The target was an N-acetyltransferase from Bacillota. The site was a largely helical patch of its surface, bordered by loops, where acidic and polar side chains lay beside hydrophobic ones. All structures and binding outcomes described here were computed, and none was measured.

Target sequence: METLETERLILREWQDSDANDYFEIYSNSDVENAGAKICKSINESLESIHHLIKSQESWAIVLKKNNKVIGSISLSDINRHDRYKEIEYIISMDFQNKGYATEAVKCLLKYAFTELDLLVVAVCHYSSNLKSKRVIEKCGFTYEGTLRKYSRNLTDSVRYSMIKDEWENL

Starting design, an 83-residue minibinder: REPFRGVPAAELAAAIAEAEASGRLVARFEALNPEDGERHEYSMALEEVSDRRVRFQLYDFNRDRYYPVELDRRTGRAYQLDQ

The starting binder presented a sheet and an adjoining loop to the target. From the loop, Arg24 formed salt bridges with target Glu24 and Asp94. From the sheet, Val26, Ser43, Ala45 and Gln57 gathered around target Asn20, while Glu47, Gln57 and Tyr66 lay against target Ile42.

Round 1 tested Y59N, and per the model, binding fell far below that of the starting design. Binder Tyr59, on the third strand, had rested against target Ser17, whereas the variant could not be placed reliably on the target. Asparagine is shorter and more polar, so the loss of a broad aromatic packing surface was a plausible cause. The starting design remained the current lead.

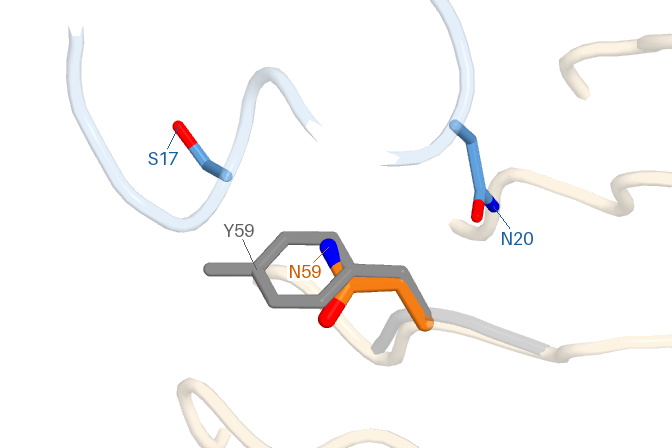
Y59N laid onto the earlier pose near target Ser17 and Asn20, with the old side chain in gray, the new one in orange and target residues in blue. Dashes in these pictures mark polar contacts in a single prediction; the description keeps to bonds found in a majority of the models.

With L25F included in round 2, the binder was expected to underperform the current lead by a wide margin. Binder Leu25, in the loop before the first strand, had made a backbone hydrogen bond to target Glu24. No dependable binding mode emerged with phenylalanine. Because a backbone bond needs no particular side chain, the rigid ring may simply have been hard to accommodate. The edit was discarded.

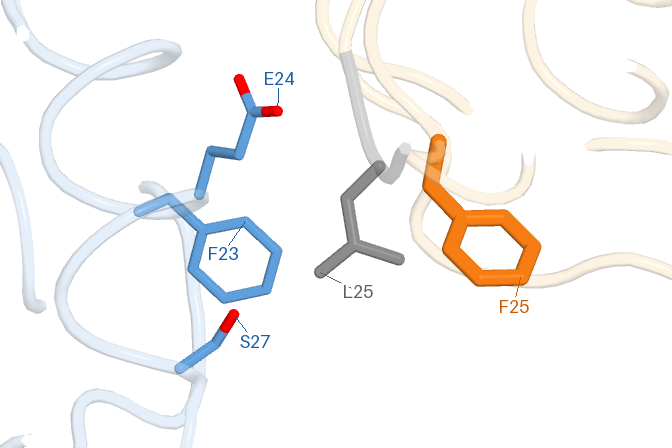
L25F beside target Phe23, Glu24 and Ser27.

Introduced into the current lead in round 3, M44L produced essentially no change in predicted binding. At this second-strand position, methionine and leucine alike only grazed target Asn20, consistent with a conservative hydrophobic exchange that mattered little to the interface. Met44 was retained.

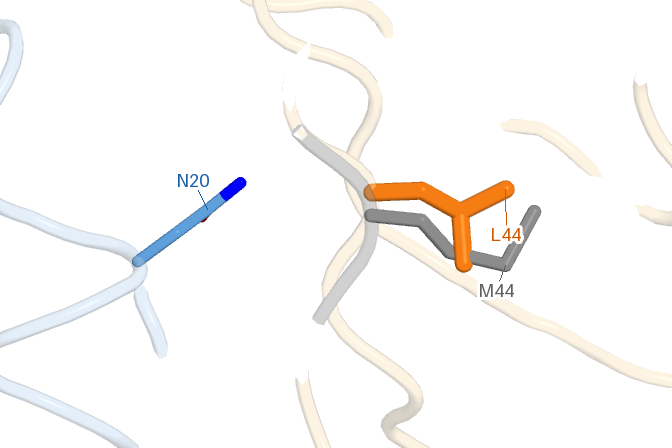
M44L beside target Asn20.

The L25R+R39E+D64N variant of round 4 was predicted to bind better and became the current lead. Binder Arg25 preserved the backbone hydrogen bond to target Glu24, and added packing against target Phe23 and a hydrogen bond to target Ser27. Arginine can serve such a mixed surface with its flexible hydrocarbon stem and polar tip. Binder positions 39 and 64, on the second and fourth strands, had no persistent target contact before or after. Arg25 was thus the likeliest contributor, although no variant isolated it.

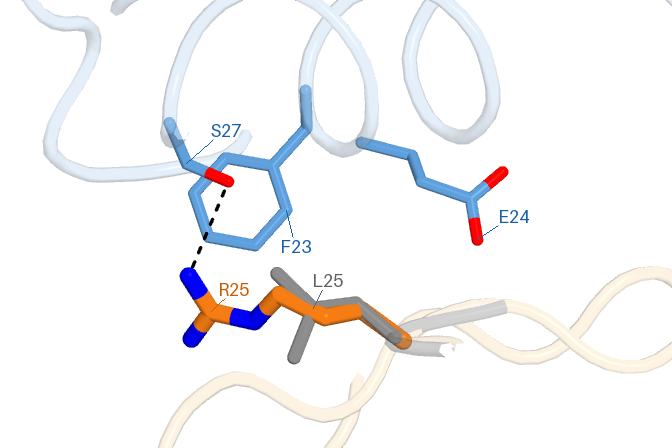
L25R beside target Phe23, Glu24 and Ser27.

After L46Q+Q57Y+Y59F in round 5, modelled binding moved downward, and the current lead stood. The edited binder residues kept their partners: position 46 on the second strand brushed target Phe23, position 57 on the third held its backbone hydrogen bond to target Asn20 and its packing against Ile42, and position 59 still met target Ser17. Binder Glu47, however, lost its packing against Ile42. The larger Tyr57 may have crowded that area, but the effects of the edits could not be separated.

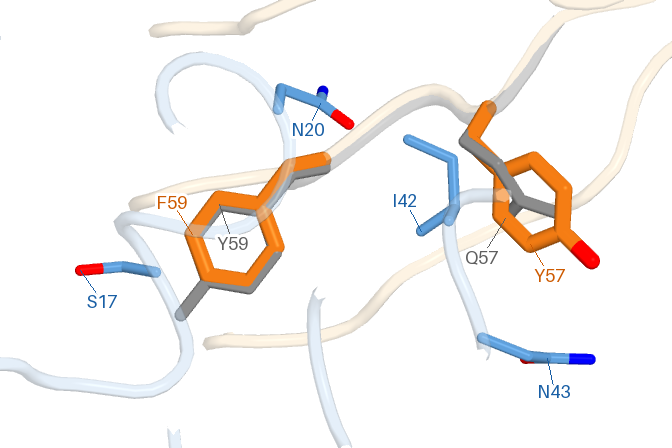
Q57Y+Y59F among target Ser17, Asn20, Ile42 and Asn43.

Carrying R25K+L46Y+Q57S in round 6, the binder was expected to fall short of the current lead. Binder Lys25 kept the hydrogen bond to target Ser27 but not the packing against Phe23, and binder positions 25 and 26 both lost their backbone hydrogen bonds to target Glu24. Binder Tyr46 remained marginal to Phe23, while Ser57 kept the glutamine's contacts and added a hydrogen bond to target Asn20. That addition apparently did not offset the looser hold around the loop, and the edits were set aside.

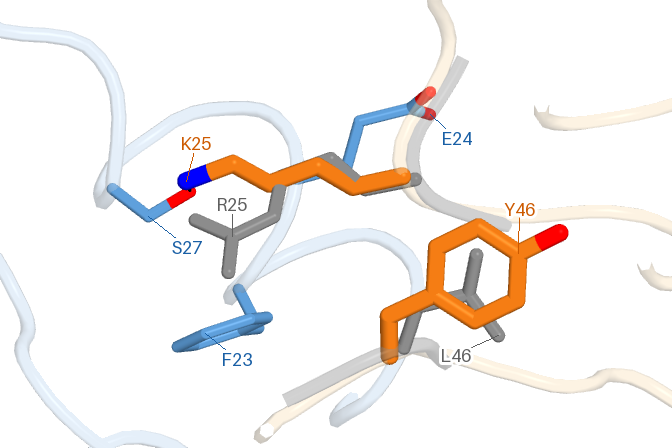
R25K+L46Y beside target Phe23, Glu24 and Ser27.

Applied to the current lead in round 7, R24L+F61V+Y66F produced a large loss in predicted binding. In the lead, binder Arg24 lay against target Phe95, near the like charge of target Lys68, and the binder loop residue Phe61 skimmed target Ser17. Binder Tyr66, on the fourth strand, lay against target Asp16 and Ala19 and hydrogen-bonded to their backbone. The variant had no credible docked arrangement and was dropped. Removal of the tyrosine hydroxyl was one possible cause among several.

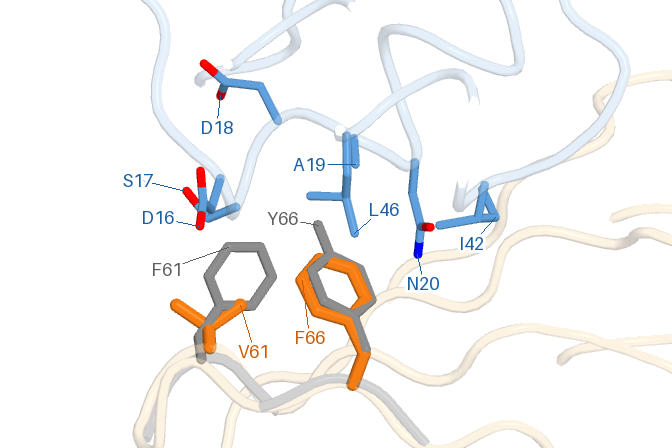
F61V+Y66F laid onto the earlier pose, with target Asp16, Ser17, Ala19, Asn20 and Ile42.

The R25Y+R28I+Q57F variant of round 8 was computed to bind far worse and was rejected. Its position on the target was uncertain. The edits removed binder Arg25 and Gln57, with their established contacts, along with first-strand Arg28, which had formed a salt bridge with target Asp21 and a hydrogen bond to the backbone of target Asn67. Stripping positive charge from beside this acidic helix was probably unfavorable, and the ring at position 25 recalled L25F.

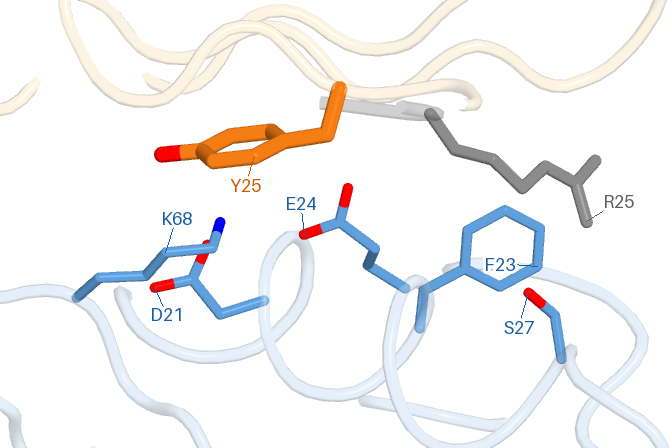
R25Y laid onto the earlier pose, with target Asp21, Phe23, Glu24, Ser27 and Lys68.

Following S43Y+F61L+Y66L in round 9, binding dropped steeply in the model, and the current lead was unchanged. Binder Ser43, on the second strand, had hydrogen-bonded to target Asn20 through both backbone and side chain, while Phe61 had only a glancing contact with target Ser17. No reliable complex was obtained. Tyrosine may have been too large at position 43, and leucine at 66 could not reproduce the hydroxyl's bonds to the target backbone.

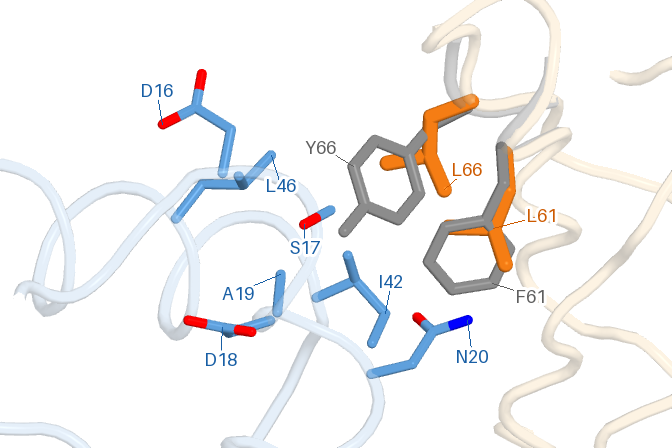
F61L+Y66L laid onto the earlier pose, with target Asp16, Ser17, Ala19, Asn20 and Ile42.

With V26F in round 10, the binder was predicted to trail the current lead by a long way. Binder Val26, on the first strand, had sat against target Asn20 and Glu24, with a backbone hydrogen bond to the latter. The variant could not be docked with confidence, suggesting that the larger ring did not fit the interface as it was then arranged. Valine stayed in the lead.

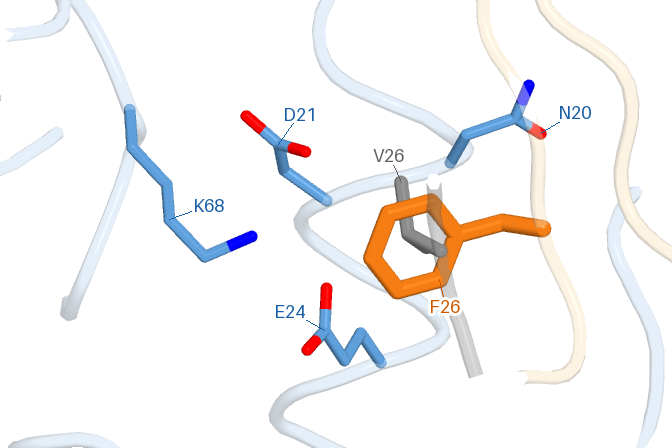
V26F beside target Asn20, Asp21, Glu24 and Lys68.

Introduced in round 11, S22K produced a gain in predicted binding and was carried forward. Neither serine nor lysine at this position in the binder's first helix made lasting contact with the target, although binder Ala45 gained packing against target Ile42. Added positive charge might have complemented the acidic site from a distance, but no direct contact of the lysine explained the gain.

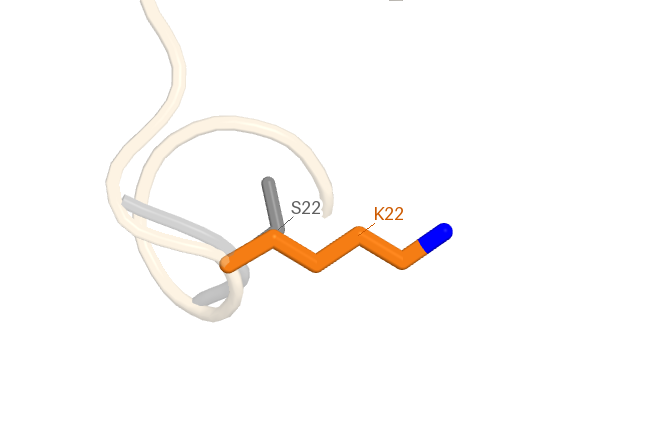
S22K, with no target residue close enough to be drawn.

The T75E variant of round 12 was modelled to bind worse and was not kept. This binder loop position had no stable target contact with either side chain, but binder Tyr66 lost its packing against target Asp16. An indirect effect of the added negative charge was possible, though unproven.

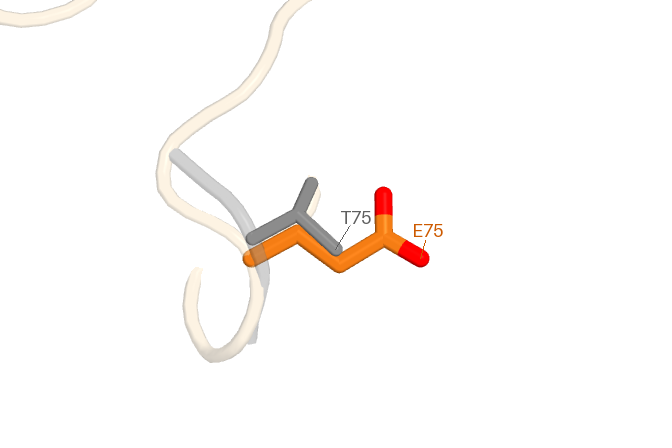
T75E, with no target residue close enough to be drawn.

After D51P in round 13, computed binding moved neither up nor down to any clear degree. This binder loop position did not engage the target before or after, and it appeared to tolerate the restricted backbone of proline. Removing a negative charge was evidently not enough in itself to help. The current lead kept Asp51.

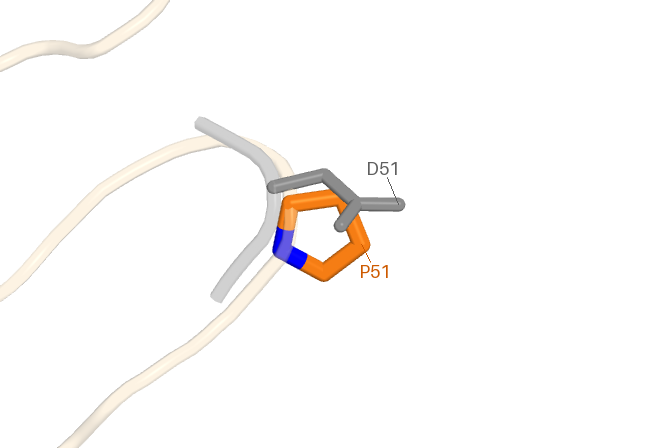
D51P, with no target residue close enough to be drawn.

With V26F+Y59F+F61K included in round 14, the binder was expected to outbind the current lead by a wide margin, and all three edits were adopted. The binder shifted on the target. Its Phe26 lay against target Phe23 as well as Asn20 and Glu24, though without valine's backbone hydrogen bond. Binder position 59 moved from target Ser17 to Asn20, and Lys61 gave up the faint Ser17 contact of Phe61.

In the new pose, binder Arg24 met target Met93 and was no longer close to target Lys68, and binder Arg28 gained a salt bridge with target Glu24. Binder Arg25 exchanged its contacts with target Phe23 and Glu24 for a hydrogen bond to the backbone of target Cys39. V26F had fared very poorly alone, and Y59F had belonged to an unfavorable set, so the benefit seemed to depend on the combination. The changes at 59, 61 or both may have permitted a pose with room for Phe26.

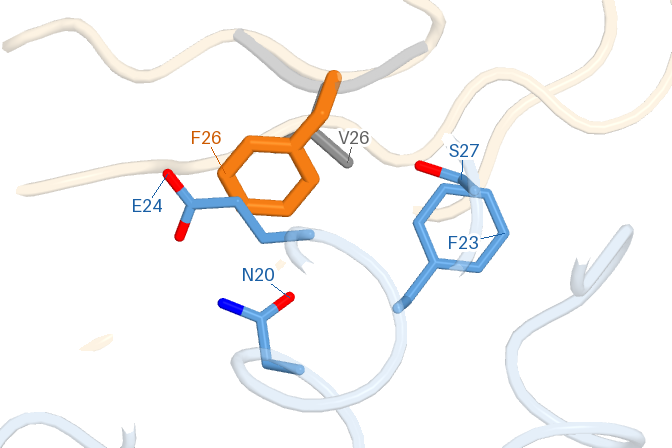
V26F with the old binder laid onto the new pose, beside target Asn20, Phe23, Glu24 and Ser27.

Placed in the current lead in round 15, A45Q produced a large loss in predicted binding and was discarded. Binder Ala45, on the second strand, had nestled against target Phe23 and Ile42. Glutamine kept those contacts and added a hydrogen bond to target Asn20, while binder Arg25 gained one to the backbone of target Lys40. However, binder Phe26 and Phe59 both came away from Asn20, and binder Arg24 from target Met93. The longer side chain probably disrupted packing that was worth more than the new hydrogen bonds.

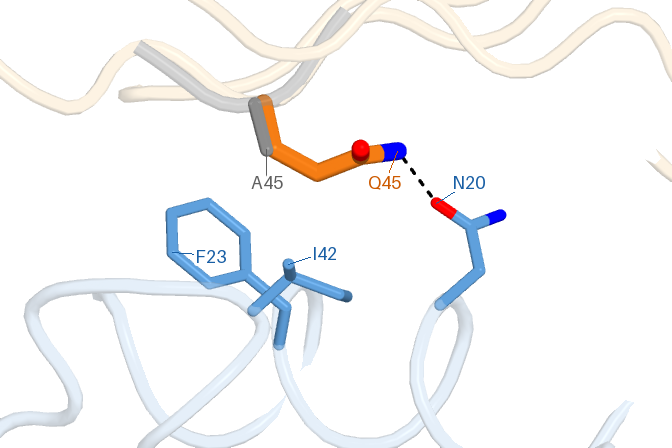
A45Q beside target Asn20, Phe23 and Ile42.

The best design overall was that of round 14, which carried S22K+L25R+V26F+R39E+Y59F+F61K+D64N. It had a confidently modelled interface and was predicted to bind far better than the starting design.

Final sequence: REPFRGVPAAELAAAIAEAEAKGRRFARFEALNPEDGEEHEYSMALEEVSDRRVRFQLFDKNRNRYYPVELDRRTGRAYQLDQ

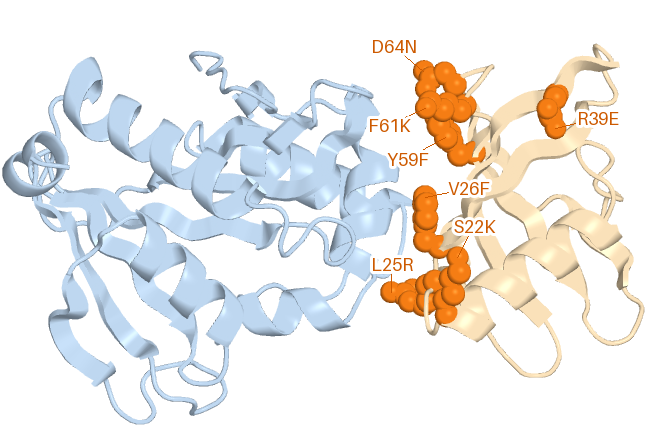
The whole final complex, with the target in pale blue, the binder in pale orange and side chains that differ from the start as orange spheres.

Taken together, the predictions favored a binder that packed closely around target Asn20, Phe23 and Ile42. On the binder, this meant phenylalanines at 26 and 59, adopted together with Lys61, and a small alanine at 45. Binder Ser43 and Tyr66 supplied hydrogen bonds to target Asn20, while Glu47, Gln57 and Tyr66 engaged target Ile42. Arginines suited the rim, with binder Arg24 pairing with target Asp94, Arg28 with target Asp21 and Glu24, and Arg25 reaching the backbone of target Cys39. The predictions disfavored an aromatic ring at binder position 25, asparagine at 59, glutamine at 45, glutamate at 75 and Phe26 without its accompanying edits. They also argued against replacing the rim arginines, Ser43, Gln57 or Tyr66, although that evidence came only from combined edits.